# Side-chain requirements for a minibinder against ribosomal protein bS6

The target is bS6, a protein of the small ribosomal subunit, from an unclassified member of Candidatus Cloacimonadota. The binding site lies across its β-strands and neighbouring loops, and mixes methionines, aromatic rings and charged side chains. A 63-residue minibinder meets this surface with two helices and two strands.

Target sequence: MIKDYELMIMYTPKLKPEEADLANEAALNQLKEAGAEIIKTDPWGKRMLAYPIDKLQEAYYYVNYLKLDSLAVKDIQASFNINEKMIRHMFVALDSK

Starting binder sequence: PRVIEIRIEYEEAKKVLKILLRLAREAKDPKERRRLQDMAIGFFIAIRDHKGEKIITVEVLED

Predicted complex (target, then binder):
């Protein structure tokens, strides 16, 4: 079933701002290869964390709006979990009917 | 910077995150948008790092 998602991704602060943009672009390309339609990307910029994660005190945040078959989500999540540039990610359904 | 702690049920935290994301998307005031985004980040991390407890602690960075 095709669903609307907000995909939040947190990238390592070890990247330069332009490298974080490229990392998110690569994630979007992977999503497109899995059949996603990218509606919008909202870069939130570099933000401090309330507590350190892996000794990091800040991260880059992107919220990507997309349509994707829900059956494709698990394989993408597995790929993102081994992406060394991504600290955390999460798919959030836009419509919770 | 200050850290605010919010104790909330995991299932309710997921609903709150969805609301925060919508409000942040719609906010016209950049200062309000920033605060909504910071709250959403706190919920995002707490939900993502959830280890099965029914009540979670969401930590939000203020200022």
């Amino acid at each position: 079933m095709i669903k609307d998602y907000e995909l939040m991704i947190m990238y390592t602060p070890k990247l330069k701002p332009e490298e974080a943009d490229l990392a998110n672009e690569a994630a979007l390309n992977q999503l497109k290869e899995a059949g996603a339609e990218i509606i919008k990307t909202d870069p939130w910029g570099k933000r401090m964390l309330a507590y350190p994660i892996d000794k990091l005190q800040e991260a880059y945040y992107y919220v990507n709006y997309l349509k994707l078959d829900s059956l494709a989500v698990k394989d993408i999540q597995a790929s993102f979990n081994i992406n060394e540039k991504m600290i955390r990610h999460m798919f959030v359904a836009l419509d919770s009917k | 910077p200050r850290v605010i702690e919010i104790r909330i049920e995991y299932e309710e935290a997921k609903k709150v995150l969805k609301i925060l994301l919508r409000l942040a998307r719609e906010a016209k005031d950049p200062k309000e948008r920033r605060r909504l985004q910071d709250m959403a980040i706190g919920f995002f991390i707490a939900i993502r790092d959830h280890k099965g407890e029914k009540i979670i602690t969401v930590e939000v960075l203020e200022d």

All structures and outcomes here are computed, so each verdict reflects a predicted interface and not an experiment. Each candidate carries one swap and is compared with the incumbent, the best design up to that point.

## The second helix and the adjoining strand

The first candidate carries Phe44Trp. Binder Phe44, in the second helix, rests among target Met8, Met10, Tyr61, Arg88, His89 and Met90. With this swap, predicted affinity falls sharply. Tryptophan keeps those neighbours and adds target Ile9, while binder Gln37 loses its packing against target Arg47. The larger ring may fit only by shifting the helix.

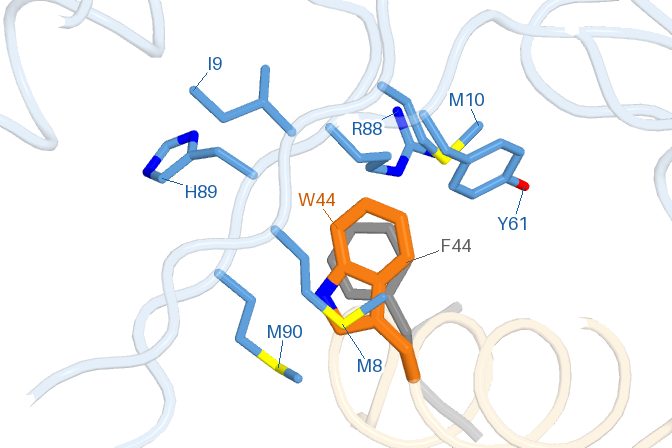
Phe44Trp beside target Met8, Met10, Tyr61 and Arg88, with the old side chain gray, the new one orange and target residues blue. Here and below, any dashes link polar atoms that lie close in one sampled model; some don't hold up in repeat predictions, and the text doesn't count them.

Glu59Lys reverses a charge on the binder's second strand, where glutamate lies against target Tyr51. The computed call is better, and this candidate becomes the incumbent. Lysine touches the same tyrosine, so the contacts do not explain the gain, although a cation can interact favourably with an aromatic ring.

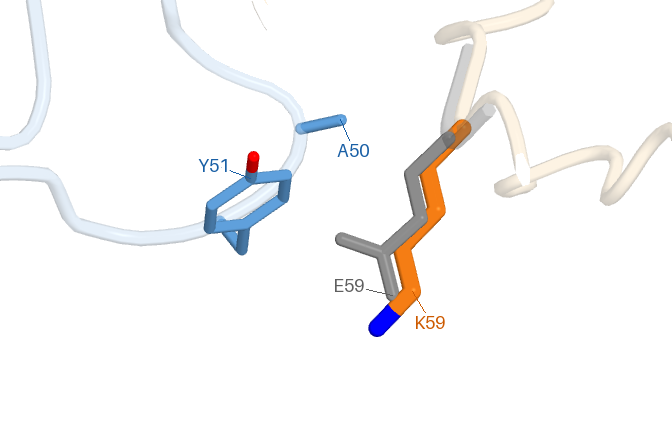
Glu59Lys beside target Ala50 and Tyr51.

Phe44Trp is next made on the Lys59 incumbent, again replacing the ring that lies between target Met8, Tyr61 and Met90. The complex is predicted to form far less readily. This time tryptophan has exactly the neighbours phenylalanine had, which suggests that touching the same residues does not ensure an equally good fit.

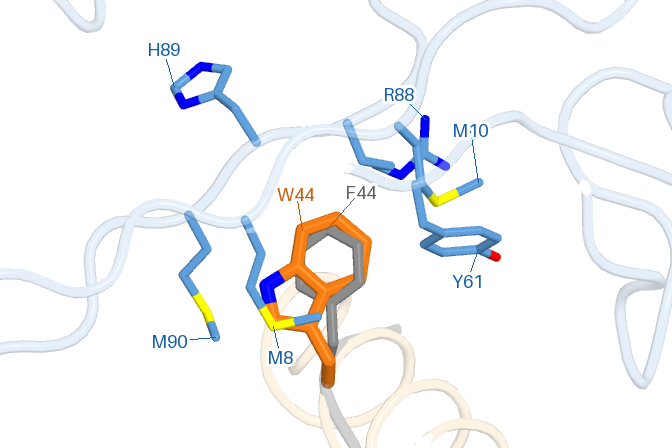
Phe44Trp beside target Met8, Met10, Tyr61 and Met90.

## Polar contacts along both helices

Arg25Glu alters the binder's first helix, where arginine forms a salt bridge with target Glu6 and leans on Tyr65. Modelled affinity drops steeply. Glutamate keeps the tyrosine contact and pairs with target Lys40 instead. The new bridge evidently does not compensate, perhaps because it brings a negative charge near Glu6.

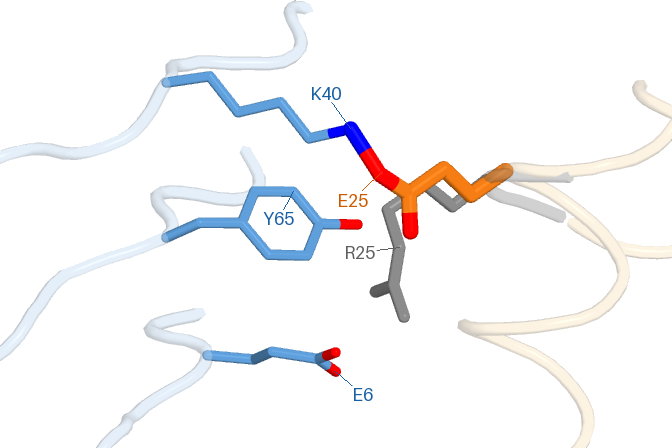
Arg25Glu among target Glu6, Lys40 and Tyr65.

Gln37Ala shortens a second-helix residue that lies against target Trp44 and Arg47 and hydrogen-bonds to the latter. The prediction is much worse. Alanine reaches only Trp44, and binder Arg34 also loses its packing on Arg47. Glutamine probably helps hold that flexible target arginine in place.

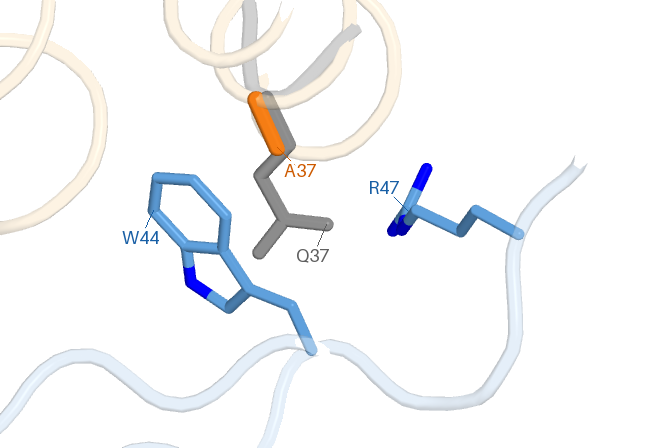
Gln37Ala beside target Trp44 and Arg47.

Arg48Asp replaces a binder arginine that runs alongside target Arg88 and hydrogen-bonds to the backbone of His89. The complex is expected to form about as readily, so the incumbent stays. Aspartate trades the backbone bond for a salt bridge with Arg88, and binder Asp49 gains a hydrogen bond to target Tyr51. These gains and losses may roughly cancel.

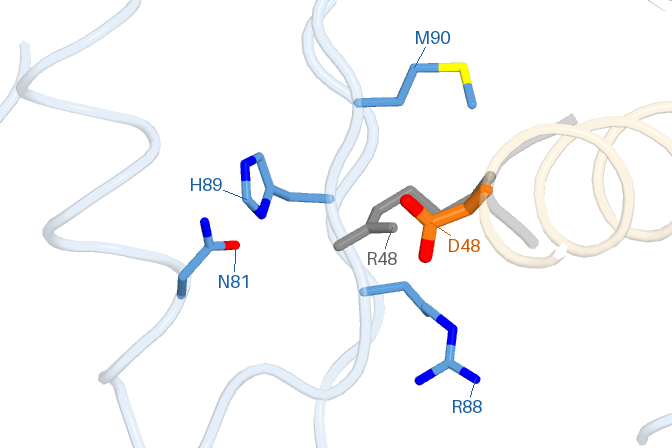
Arg48Asp near target Arg88, His89 and Met90.

## Packing across the target's sheet

Leu21Ser puts a small polar group in the first helix, where binder Leu21 covers target Glu6, Met8, Trp44 and Val92. Predicted affinity falls a long way. The variant cannot be placed on the target with confidence, so its contacts are unknown. Loss of the leucine's nonpolar bulk is a plausible cause.

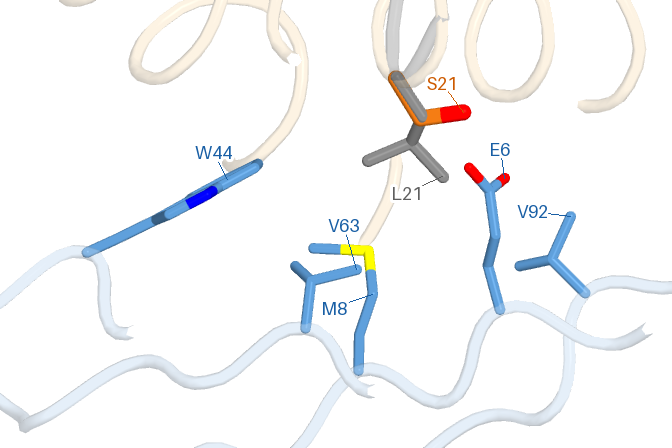
Leu21Ser, with the variant overlaid on the earlier design's pose, near target Glu6, Met8, Trp44 and Val92.

Ala40Phe enlarges a second-helix residue whose methyl group touches target Trp44. The modelled call is worse. The ring reaches target Met8 as well as Trp44, but binder Leu21 loses both Met8 and Val92. The phenylalanine appears to compete for space that the leucine already uses.

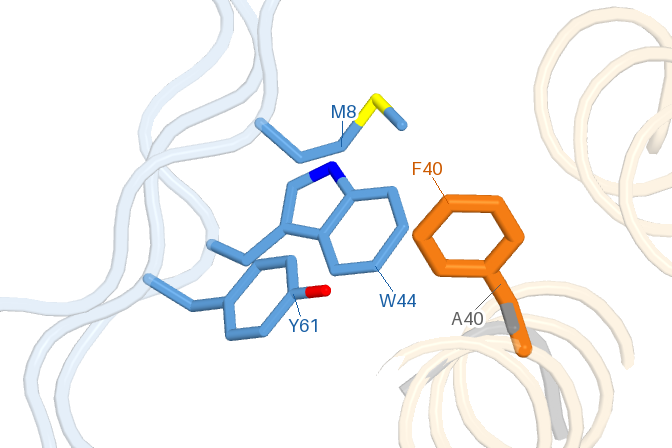
Ala40Phe beside target Met8, Trp44 and Tyr61.

Arg48Met removes the charge from the binder residue that flanks target Arg88 and bonds to the His89 backbone. The complex is predicted to form more readily, and Met48 joins Lys59 in the incumbent. Methionine gives up the hydrogen bond but lies against target Arg88, His89 and Met90. Elsewhere, binder Leu17 gains contact with target Met90 and Leu21 loses Met8. Added nonpolar packing around Met90 may account for the gain.

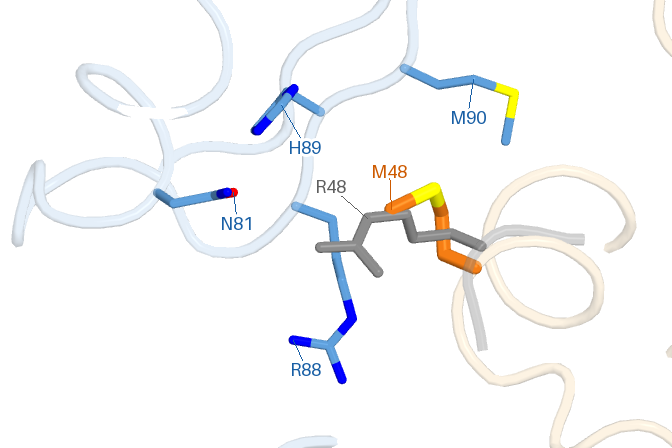
Arg48Met near target Arg88, His89 and Met90.

Phe44Ile substitutes a branched aliphatic group for the binder ring spanning target Met8, Met10, Tyr61 and Arg88 to Met90. Computed affinity declines sharply. Isoleucine retains only Met8 and Met90, and binder Leu17 loses Met90. Binder Pro1 and Ile45 pick up target Met48 and Met10, respectively, but this apparently cannot make up for an underfilled pocket.

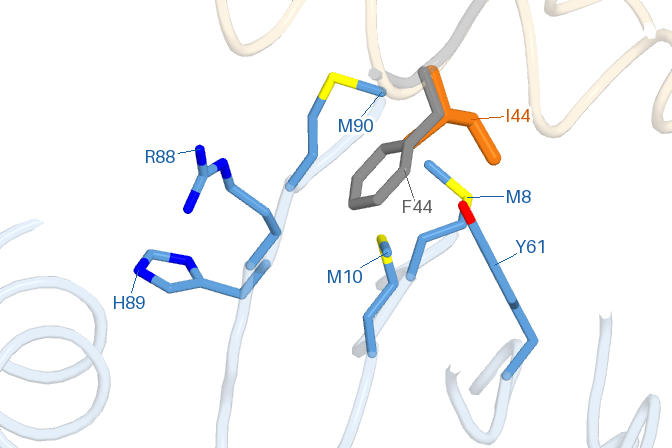
Phe44Ile among target Met8, Met10, Tyr61 and Met90.

## The first strand and the helical face

Val3Ile lengthens a residue on the binder's first strand that only grazes target Ala50. The prediction shows no real difference, and valine is retained. Isoleucine makes the same marginal contact, so the extra carbon probably buries little surface.

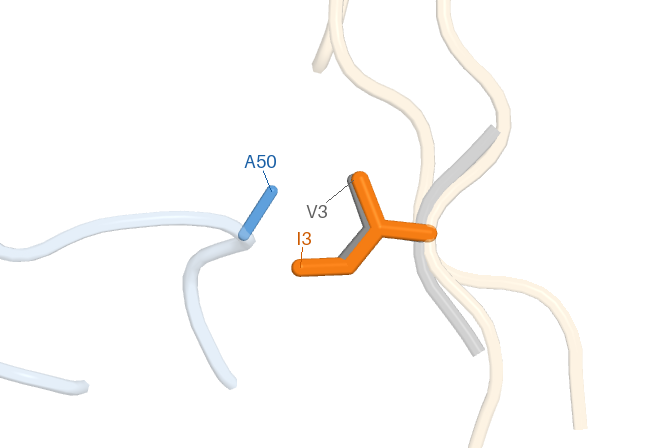
Val3Ile beside target Ala50.

Leu21Lys introduces a charge where the incumbent's leucine touches target Glu6 and Trp44. The complex is expected to form less readily. Lysine keeps both contacts, reaches target Val63 and forms a salt bridge with Glu6. The cost of partly burying its charge may outweigh that bridge, and together with the serine result this suggests a preference for nonpolar bulk.

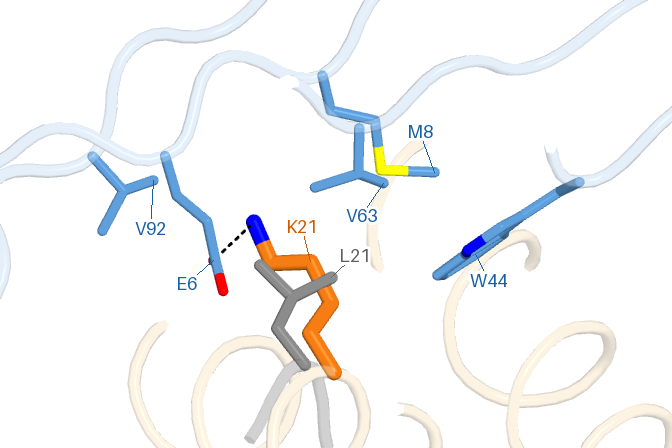
Leu21Lys among target Glu6, Trp44 and Val63.

Phe44Gln places an amide in the binder position enclosed by target Met8, Met10, Tyr61 and Arg88 to Met90. Predicted affinity falls. Glutamine touches Met8 and Met90 and hydrogen-bonds to Tyr61, while binder Leu21 regains Met8. The bond may explain why the loss is smaller than with isoleucine, but much of the ring's packing is gone.

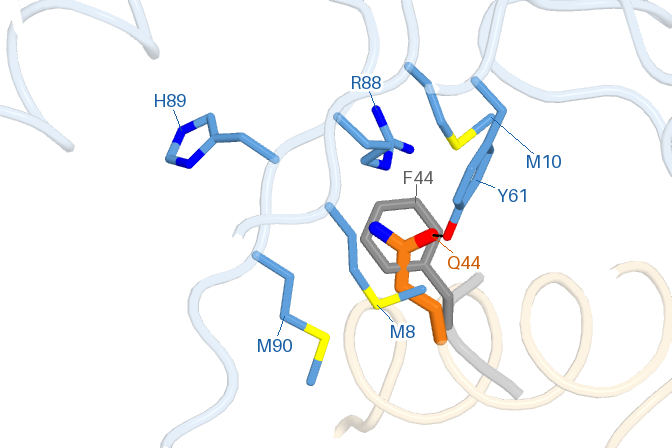
Phe44Gln beside target Met8, Tyr61 and Met90.

Gln37Ala is now made on the Met48/Lys59 incumbent, whose glutamine still contacts target Trp44 and hydrogen-bonds to Arg47. The computed verdict is far worse. Alanine again touches only Trp44, and this time no other contact is lost, which points more directly to the glutamine's own hold on Arg47.

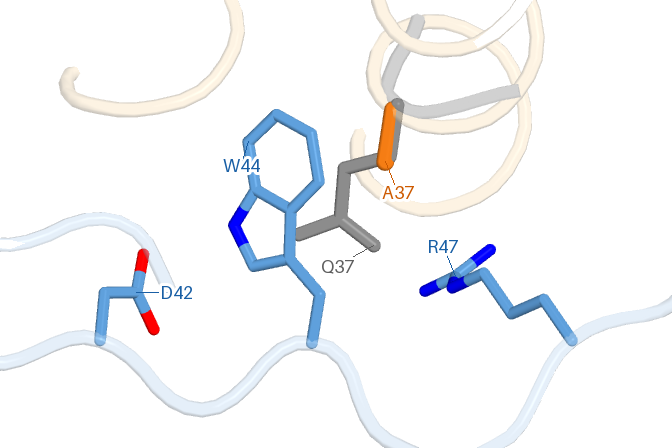
Gln37Ala near target Asp42, Trp44 and Arg47.

Phe44Leu keeps the binder position hydrophobic but removes the ring that joins the target methionines to Tyr61, Arg88 and His89. The complex is predicted to form much less readily. Leucine reaches target Met8, Met10 and Met90 but none of the other three, even as binder Leu21 gains Met8 and Ile45 gains Met10. Taken together, the variants suggest that the pocket selects for the size and flat shape of a phenyl ring.

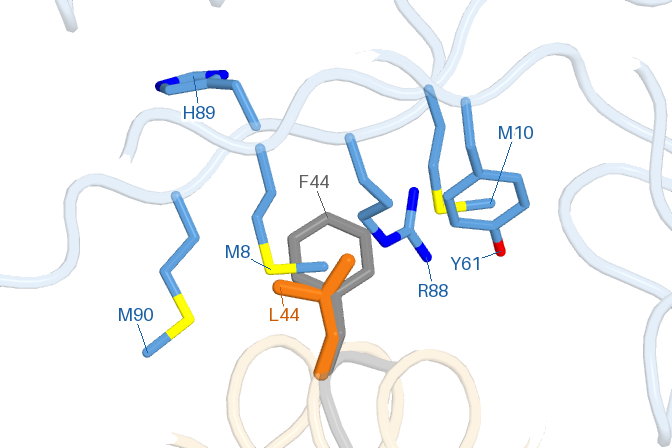
Phe44Leu among target Met8, Met10, Tyr61 and Met90.

## The surface around target Arg88 and Val92

Ile45Asn makes a second-helix residue polar where it rests on the target loop residues Tyr51 and Ile53. Modelled affinity rises, and Asn45 is carried into the incumbent. Asparagine keeps Ile53 and hydrogen-bonds to target Tyr61 and Arg88, with a further backbone hydrogen bond to Arg88. It loses Tyr51, and binder Met48 loses target His89. The amide probably satisfies polar groups at the pocket's rim that isoleucine could not.

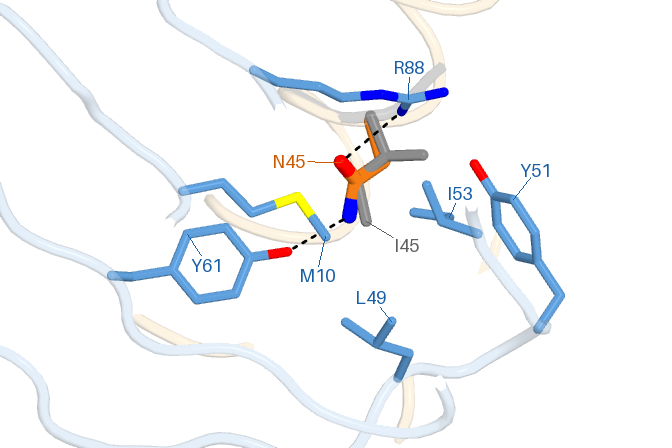
Ile45Asn among target Tyr51, Ile53, Tyr61 and Arg88.

Met48Arg restores the original binder residue where methionine now touches target Arg88 and Met90. The predicted call is no difference, so methionine stays. Arginine keeps both contacts and recovers the hydrogen bond to the His89 backbone. Methionine's earlier advantage thus seems to depend on context, since with Asn45 present arginine reaches Met90 too.

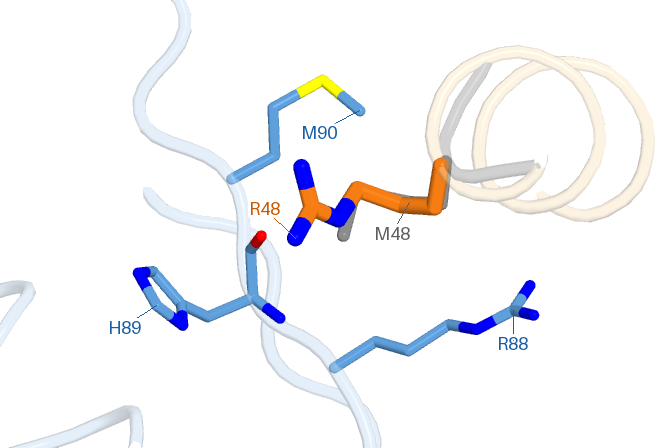
Met48Arg beside target Arg88, His89 and Met90.

Lys18Arg changes a first-helix residue that lies on target Val92 and hydrogen-bonds to the backbone of Ala93. The complex is expected to form about as readily, and the incumbent is unchanged. Arginine keeps Val92 and exchanges the bond for contact with target Leu94, apparently an even trade.

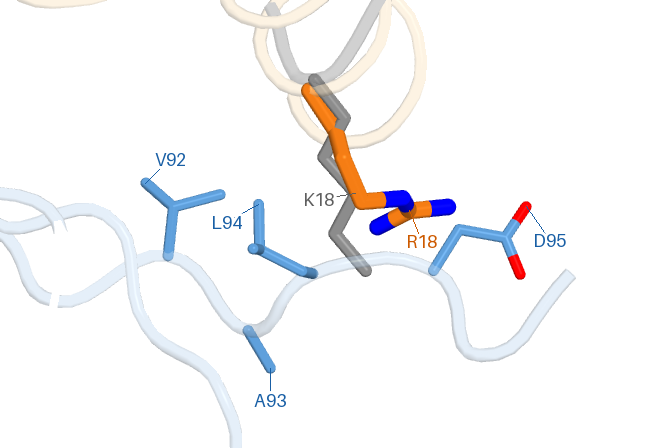
Lys18Arg near target Val92, Ala93 and Leu94.

## What the target wants from a binder

The best design overall is Ile45Asn/Arg48Met/Glu59Lys. It is predicted to bind far better than the starting design, and its interface is modelled with confidence.

Final binder sequence: PRVIEIRIEYEEAKKVLKILLRLAREAKDPKERRRLQDMAIGFFNAIMDHKGEKIITVKVLED

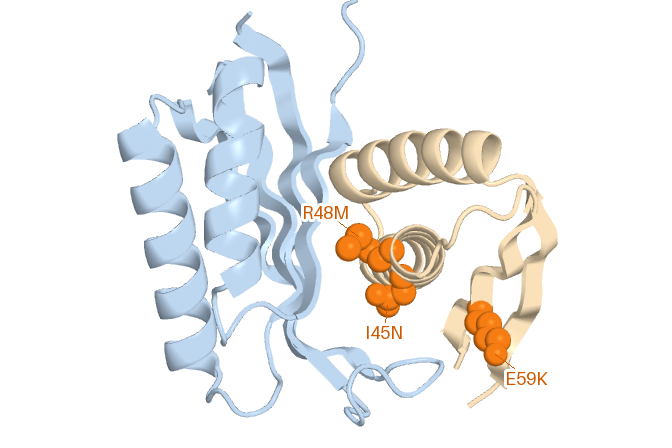
The whole final complex, with the target pale blue, the binder pale orange and the side chains that differ from the start as orange spheres.

The predictions favour an interface built on three binder residues. Phe44 fills the pocket between target Met8, Met10, Tyr61 and Met90, Leu21 supplies nonpolar bulk against target Trp44 and Val92, and Gln37 hydrogen-bonds to target Arg47. Around them, the models prefer a small amide at binder position 45 to engage target Tyr61 and Arg88, and lysine over glutamate at position 59, beside target Tyr51. Binder position 48 is more permissive, with methionine and arginine comparable once Asn45 is present, and positions 3 and 18 tolerate the conservative swaps tried.

The predictions disfavour larger, aliphatic or polar replacements for binder Phe44, serine or lysine at position 21, truncation of Gln37 and a bulky ring in place of Ala40. They also favour arginine over glutamate at binder position 25, although its salt bridge to target Glu6 is absent from the final model. A new salt bridge is not enough by itself, since none of the swaps that introduced one improves predicted binding.